# A minibinder against a CinA C-terminal domain-containing protein

The target is a CinA C-terminal domain-containing protein from a Flavobacteriales bacterium.

Target sequence: MHLLHNLLLKHSSTLAVAESFTSGLLSSKISSVSGSSSYFKGGLVVYQNSIKSDVLSVPMSIIMEKTEVSYEVAKEMAVNTLNKFNSDYSISTTGYAGPNGGNKNCPIGTFFIAVACRRESVSKKFFFKGNRSEITNYAVEQAILFLFNYIKNKK

Starting binder sequence: QSRLERRLQRAFDEAMAAIRRAREEHAGDEEDEDEHEAQLNRLILLGLMRLDQIFDESGDDYDDEAIELLERNMNRISALQ

In silico complex, binder last:
């Protein structure tokens, strides 16, 4: 986490997050660094699909068409979080950590991470075979790394 | 090369060696492919978490070379997935 912490401080940039299956673990990792309150605006755990719609304004039609574990829902979560918190960057996480859930196209261990800034958003699909805790911890590490690489390569 | 850079490189080398060793041991055994994949994924996760921990322990006192080394090696380990 210090890698992303230092980059956000250097750029004087703010961050907000929206979490589904990571259930606050991403927010906890971010806030574990002393001084993170200078850039971390906060986050939301939008665990159920109705909460993704009611709180983050993710269209239920997209959730029904693509499912909540999709490129499109991750992107909507990130964009709407950015706007809701008025942050410079946002991260979203949605996925199937198991032991239940998943489907043939998105088995347990499938998740999406999206990052957004004011001009664009990017969503990426990941797969990690493991138990619920392992999938969740891997997603947190990848979300932090994904935003770091996004900011560093943005030029 | 700084002390931090040497620690990061050593931890990376250890993670890669553990992953390589697990792959070699499985190459002669076609049973339990799901368990082998889970073992590899655990080693990948441990490698990423160890590199992050080493960098966190250094605090804010590091240079651009350590940042680039950490970034490169975390991306390399992630790509094994």
């Amino acid at each position: 986490m210090h890698l992303l912490h230092n980059l956000l401080l250097k750029h004087s940039s703010t961050l907000a997050v929206a979490e589904s299956f990571t259930s606050g673990l991403l927010s906890s990792k971010i806030s574990s660094v002393s001084g993170s309150s200078s850039y971390f605006k906060g986050g939301l755990v939008v665990y159920q699909n109705s909460i993704k719609s009611d709180v983050l304004s993710v269209p239920m039609s997209i959730i029904m068409e693509k499912t909540e574990v999709s490129y499109e829902v991750a992107k909507e979560m990130a964009v709407n979080t950015l706007n809701k918190f008025n942050s410079d960057y946002s991260i979203s996480t949605t996925g199937y950590a198991g032991p239940n859930g998943g489907n043939k196209n998105c088995p347990i261990g499938t998740f999406f991470i999206a990052v957004a800034c004011r001009r664009e958003s990017v969503s990426k699909k990941f797969f990690f075979k493991g138990n619920r805790s392992e999938i969740t911890n891997y997603a947190v590490e990848q979300a932090i790394l994904f935003l770091f690489n996004y900011i560093k390569n943005k030029k | 090369q700084s002390r931090l850079e040497r620690r990061l490189q050593r931890a990376f080398d250890e993670a890669m060696a553990a992953i390589r060793r697990a792959r070699e041991e499985h190459a002669g055994d076609e049973e339990d492919e799901d368990e082998h994949e889970a073992q590899l994924n655990r080693l990948i996760l441990l490698g990423l978490m160890r590199l992050d921990q080493i960098f966190d322990e250094s605090g804010d006192d590091y240079d651009d070379e350590a940042i680039e080394l950490l970034e490169r090696n975390m991306n390399r380990i992630s790509a094994l997935q």

All structures here are computed, and every statement about binding rests on a prediction rather than a measurement.

## The binder's third helix

The first variant carries S78A, and predicted affinity falls. In the starting design, Ser78 near the end of the binder's helix 3 forms a hydrogen bond with the target's Gln142. Alanine lacks the hydroxyl and only grazes that residue, so it probably gives up a useful interaction without replacing it. The starting design remains the parent sequence, on which the next variant is built.

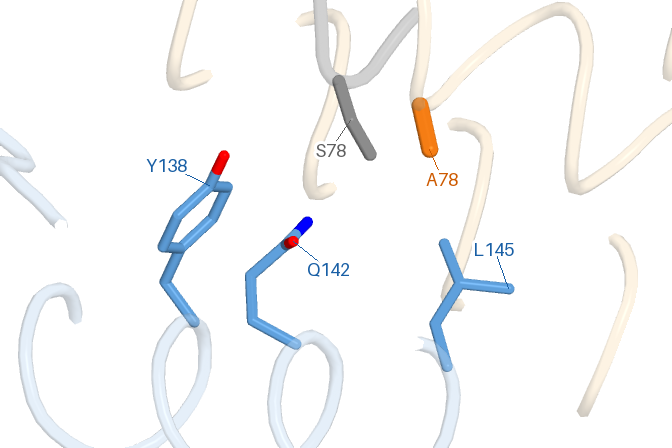
S78A near the target's Tyr138, Gln142 and Leu145, with the old side chain in gray, the new one in orange and target residues in blue. Dashes in these pictures mark polar contacts in a single prediction; the discussion ignores those that don't recur across predictions.

I67E, earlier in the same helix, is predicted to boost binding greatly. Ile67 rests against the target's Leu3. Glutamate keeps that contact and adds a hydrogen bond to the target's Asn6, while the binder's Gln81 gains contact with the target's Tyr138. The site may suit a side chain with a nonpolar stem and a polar tip, although the new bond need not account for the whole gain. This variant becomes the parent sequence.

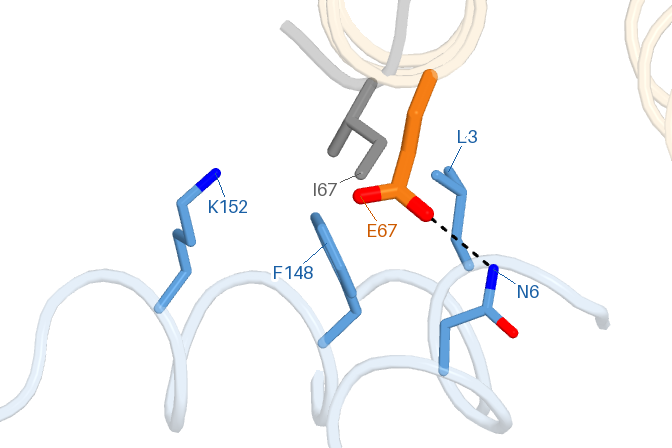
I67E with the target's Leu3, Asn6, Phe148 and Lys152.

With N75Q, the modelled interface deteriorates sharply. The binder's Asn75 hydrogen-bonds to the target's Asn149, and glutamine, one methylene longer, does the same. The contacts do not explain the drop, and the mutation is discarded.

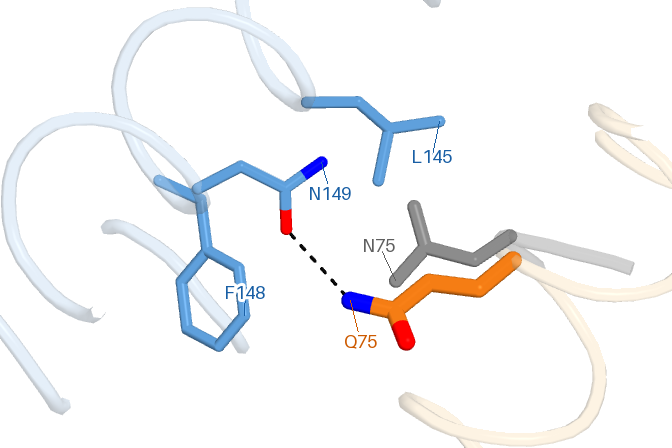
N75Q beside the target's Leu145, Phe148 and Asn149.

## Along the binder's second helix

F55D leaves predicted affinity about where it was. Phe55, in helix 2, lies against the target's His2. Aspartate keeps that contact and hydrogen-bonds to the backbone of the target's Met1, His2 and Leu3, whose exposed NH groups at the start of a helix suit a carboxylate. The binder's Asp56 trades His2 for the target's Met1 backbone and Lys29, and Glu67 loses its bond to Asn6. Gains and losses seem to cancel, and the parent sequence keeps Phe55.

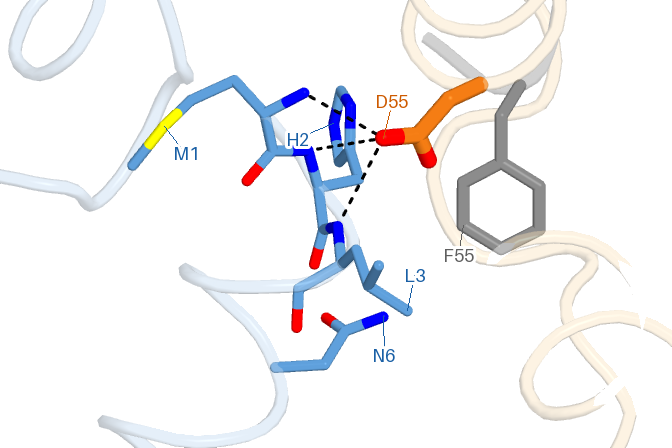
F55D with the target's Met1, His2, Leu3 and Asn6.

The triple variant L45Y/M49L/E67F ranks far worse. In the parent sequence, Leu45 sits against the target's Glu134, Asn137 and Tyr138, Met49 against its Glu141, and Glu67 against its Leu3 and Asn6. The variant cannot be placed reliably on the target, so there are no new contacts to interpret. This result alone cannot single out a mutation, and none is kept.

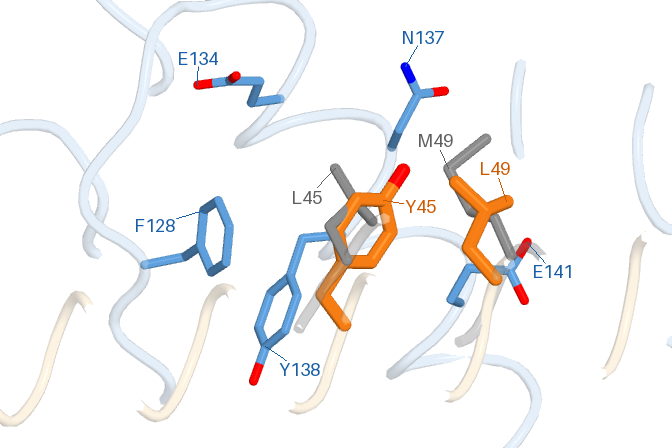
L45Y and M49L with the target's Phe128, Glu134, Asn137, Tyr138 and Glu141.

Taken alone, L45Y has a strongly negative predicted effect. Again the model finds no dependable binding arrangement, so this mutation is enough to account for the previous result, whatever its companions did. Leucine probably fits closely among the target's Glu134, Asn137 and Tyr138, leaving too little room for a long, rigid aromatic side chain. Leu45 stays.

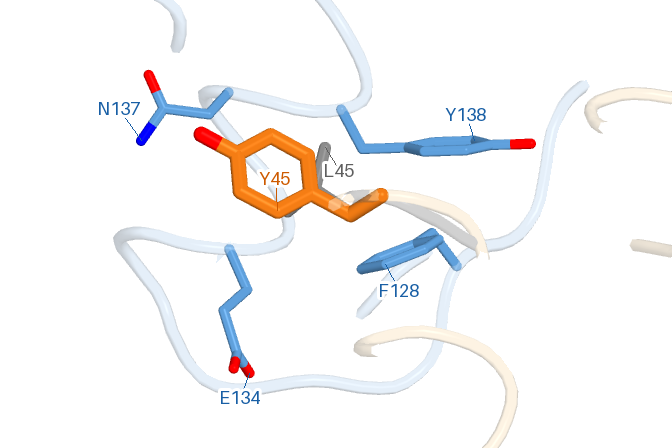
L45Y among the target's Phe128, Glu134, Asn137 and Tyr138.

Next comes A38I, and the modelled interface improves. The binder's Ala38 hardly reaches Lys129, in a target loop, whereas isoleucine lies against it. The binder's Glu37 also gains a salt bridge to that lysine, although Asp34 no longer packs against it. Lysine has a long hydrocarbon stem beneath its charge, so a nonpolar neighbor working alongside an acidic one plausibly suits it well. Ile38 joins Glu67 in the parent sequence.

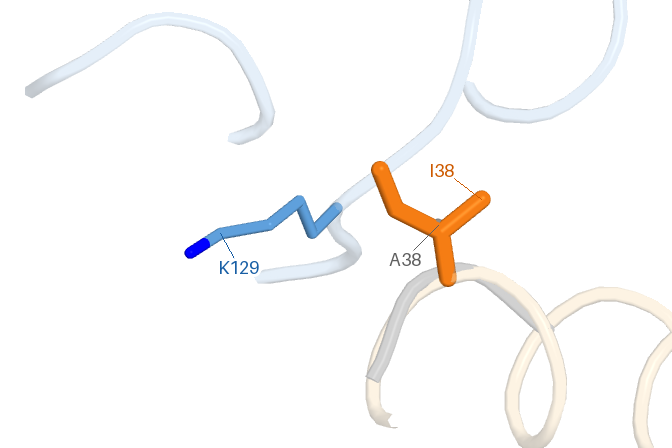
A38I next to the target's Lys129.

## The Lys129 loop, helix 3 and the binder's C-terminus

Predicted affinity falls steeply with E37K/E71I/S78R. Lys37 still touches the target's Lys129, but a like charge replaces the salt bridge. Ile71 keeps contact with the target's Phe148 while giving up Leu3 and the salt bridge to Lys152. Arg78 retains the hydrogen bond to the target's Gln142 and reaches its Leu145. Elsewhere, the binder's hydrogen bonds to Asn6 and Asn149 disappear. The charge reversal is a reasonable suspect, but these mutations are not tested separately, and all are dropped.

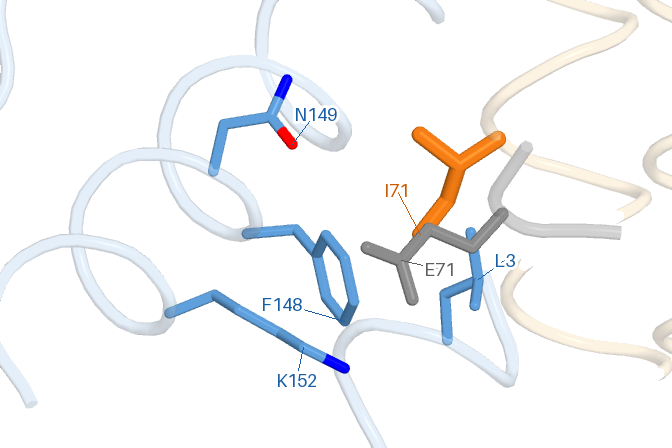
E71I with the target's Leu3, Phe148, Asn149 and Lys152.

Q81E, at the binder's last residue, is predicted to diminish binding. Gln81 hydrogen-bonds to the backbone of the target's Phe127 and lies against its Phe128 and Tyr138. Glutamate preserves the aromatic contacts but loses the bond. An amide can donate a hydrogen bond to a backbone carbonyl and a carboxylate cannot, which is the likely explanation. The parent sequence retains Gln81.

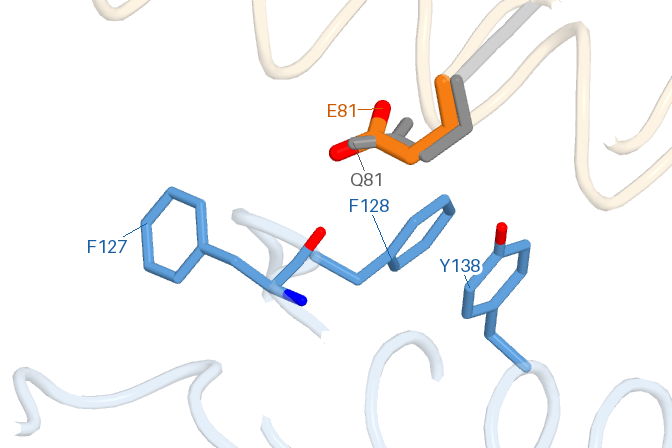
Q81E near the target's Phe127, Phe128 and Tyr138.

For S78V, the predicted effect is roughly neutral. Valine cannot make serine's hydrogen bond to the target's Gln142, but it packs against both Gln142 and Leu145. Together with the alanine result, this suggests that binder position 78 can contribute through either a hydrogen bond or packing, and that alanine offers too little of either. Ser78 remains.

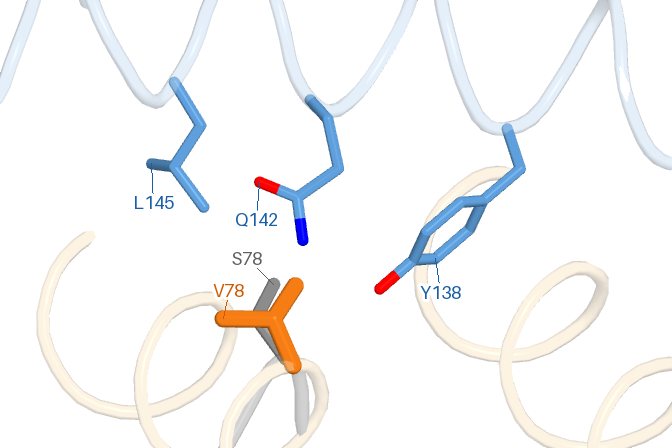
S78V facing the target's Tyr138, Gln142 and Leu145.

The modelled interface deteriorates badly with L70R. Leu70, in helix 3, meets the target's Leu3, and arginine still touches it. Farther away, the binder's Met49 loses contact with the target's Glu141, and Gln81 with its Tyr138, but both losses also accompany the neutral S78V. A likelier cause is the cost of putting a charged group into a leucine-to-leucine contact without a polar partner. The mutation is not kept.

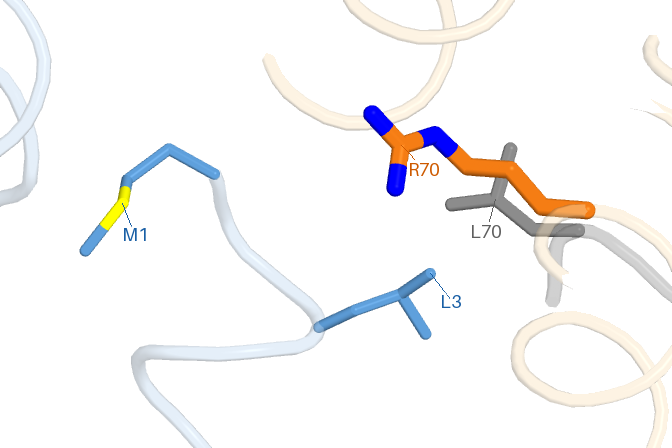
L70R beside the target's Met1 and Leu3.

## Around the target's Tyr138, Glu141 and Phe148

M49L/Q53A/E71V ranks better. In helix 2, Leu49 takes over methionine's contact with the target's Glu141, and position 53 has no lasting target contact as either glutamine or alanine. In helix 3, Val71 keeps glutamate's contacts with the target's Leu3 and Phe148 but gives up the salt bridge to Lys152. The binder's Glu67 loses its bond to Asn6 and gains contact with Phe148, while Asp52 comes to lie against Glu141.

A more nonpolar surface over Leu3 and Phe148 may help, though no mutation can be credited individually. The result does suggest that the Lys152 salt bridge and the Asn6 bond are dispensable. All three mutations enter the parent sequence.

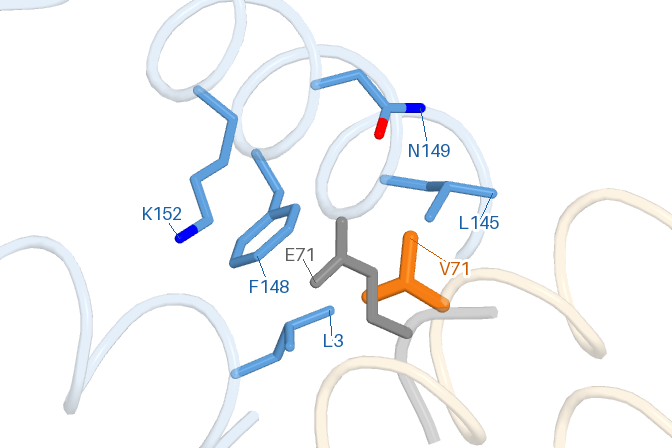
E71V with the target's Leu3, Leu145, Phe148, Asn149 and Lys152.

With L45I, predicted affinity falls. Isoleucine keeps leucine's contacts with the target's Asn137 and Tyr138, but touches Phe128 in place of Glu134. The two side chains are the same size and differ in where they branch. Read alongside the tyrosine result, this suggests that the site selects for shape as well as size, and Leu45 is retained.

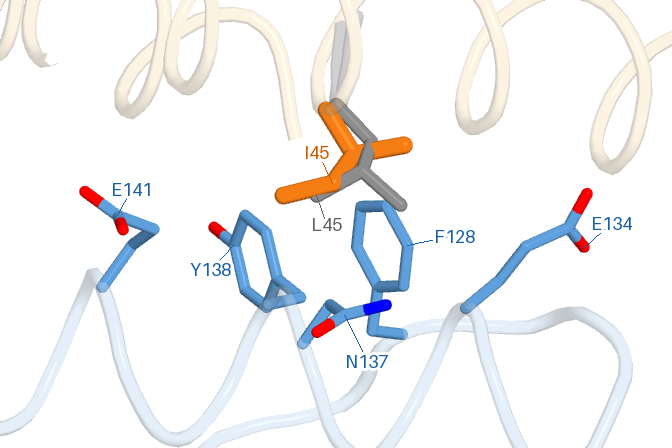
L45I among the target's Phe128, Glu134, Asn137, Tyr138 and Glu141.

The same exchange one helical turn along, L48I, ranks about level with the parent sequence. Leu48 rests on the target's Tyr138; isoleucine does too and also reaches Glu141, against which the binder's Asp52 no longer packs. This position appears less particular about branching than position 45. The parent sequence is unchanged.

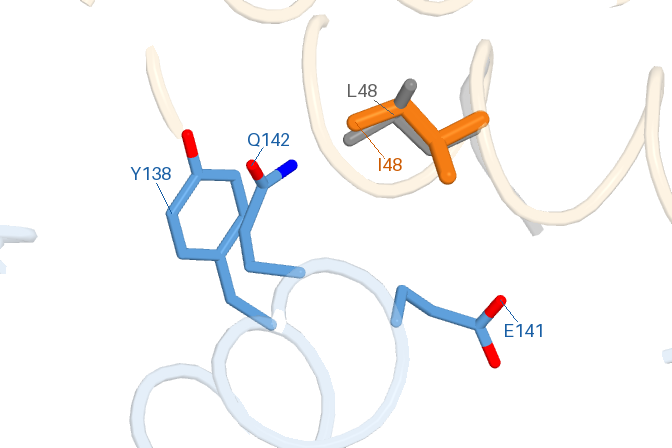
L48I with the target's Tyr138, Glu141 and Gln142.

L48I/D52R/D61N also makes little difference to predicted binding. Ile48 again touches the target's Tyr138 and Glu141, and binder loop position 61 has no stable target contact before or after. Asp52 hydrogen-bonds to the target's Met1 backbone but sits close to the like-charged Glu141. Arginine gives up the bond and forms a salt bridge with Glu141.

That looks attractive, and the binder also gains polar contacts with the target's Asn6 and Lys152. However, Phe55 loses its contact with the target's His2, Asp56 its hydrogen bond to His2, and Gln81 its contact with Phe128. These changes may offset one another, and the variant is set aside.

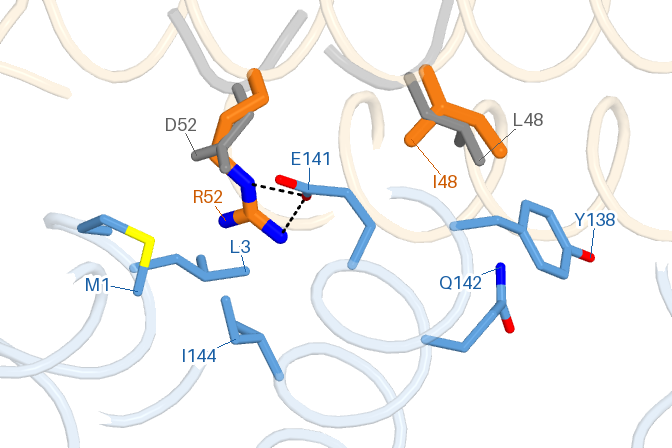
D52R and L48I with the target's Met1, Leu3, Tyr138, Glu141, Gln142 and Ile144.

## Near the target's Asn149 and Asn6

Under N75E, the modelled interface holds steady. In the current parent sequence, Asn75 only brushes the target's Leu145 and Asn149. Glutamate makes a hydrogen bond to Asn149, and the binder's Glu67 gains a salt bridge to the target's Lys152, without a clear benefit. Glutamate is as long as glutamine, so length alone is unlikely to explain the N75Q result, although the parent sequences differ. Asn75 stays.

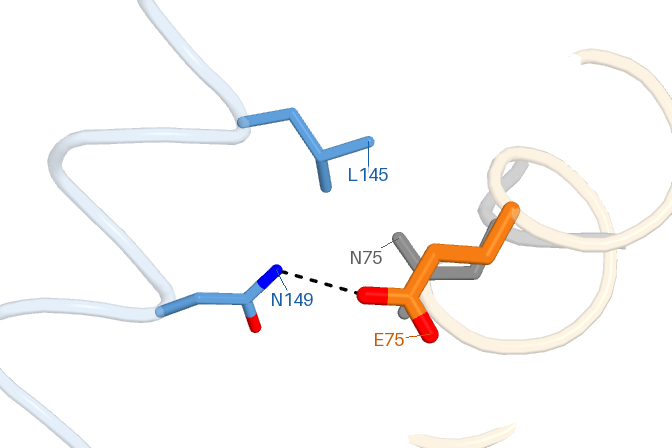
N75E near the target's Leu145 and Asn149.

Y62R has essentially no predicted effect. Tyr62, in the loop between the binder's helices 2 and 3, makes only glancing contact with the target's Asn6. Arginine lies against the target's His2 and hydrogen-bonds to it. At this probably exposed edge, competition from water may leave such a bond worth little, and the mutation is not adopted.

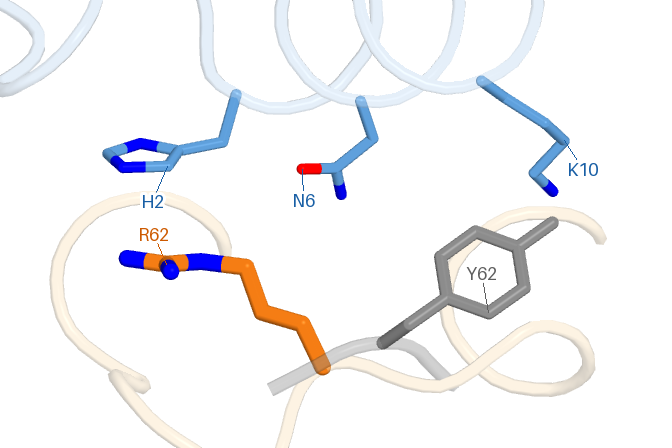
Y62R with the target's His2, Asn6 and Lys10.

## The whole interface

The best design overall carries A38I/M49L/Q53A/I67E/E71V. It ranks far better than the starting design, and its interface is predicted with confidence.

Final binder sequence: QSRLERRLQRAFDEAMAAIRRAREEHAGDEEDEDEHEIQLNRLILLGLLRLDAIFDESGDDYDDEAEELLVRNMNRISALQ

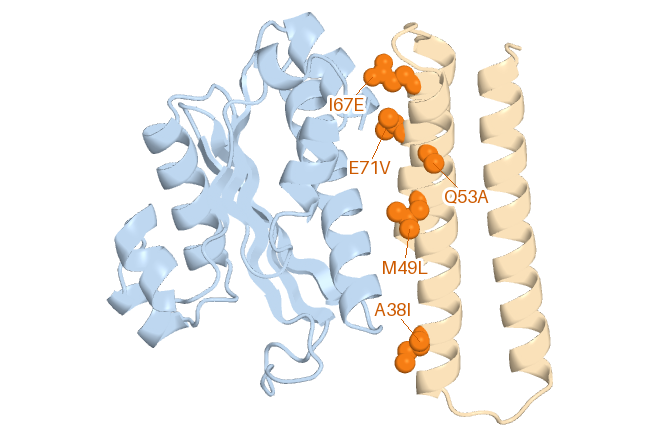
The whole final complex, with the target in pale blue, the binder in pale orange and side chains that differ from the start as orange spheres.

For this target, the predictions favor nonpolar contacts of the right shape, flanked by well-placed polar groups. On the binder's helix 2, position 45 prefers leucine against the target's Glu134, Asn137 and Tyr138, while position 48 accepts leucine or isoleucine. The target's Lys129 is well served by isoleucine at binder position 38, with acidic residues at 34 and 37. The binder's Asn41 and Arg42 engage the target's Lys129 backbone and Glu134, but neither has been varied.

On helix 3, the predictions favor glutamate at 67 and leucine at 70 against the target's Leu3. Valine at 71 covers Leu3 and Phe148, though its support, like that for Leu49 and Ala53, comes from a combined variant. Position 78 takes serine or valine facing the target's Gln142, and position 81 does better with an amide that can bond to the target's Phe127 backbone.

The predictions argue against tyrosine or isoleucine at binder position 45, arginine at 70, glutamine at 75, alanine at 78 and glutamate at 81, and against the combination E37K/E71I/S78R. Extra hydrogen bonds or salt bridges from positions 52, 55, 62 and 75 bring no clear predicted gain in the variants tried, so a new polar contact is not in itself a sign of a better design.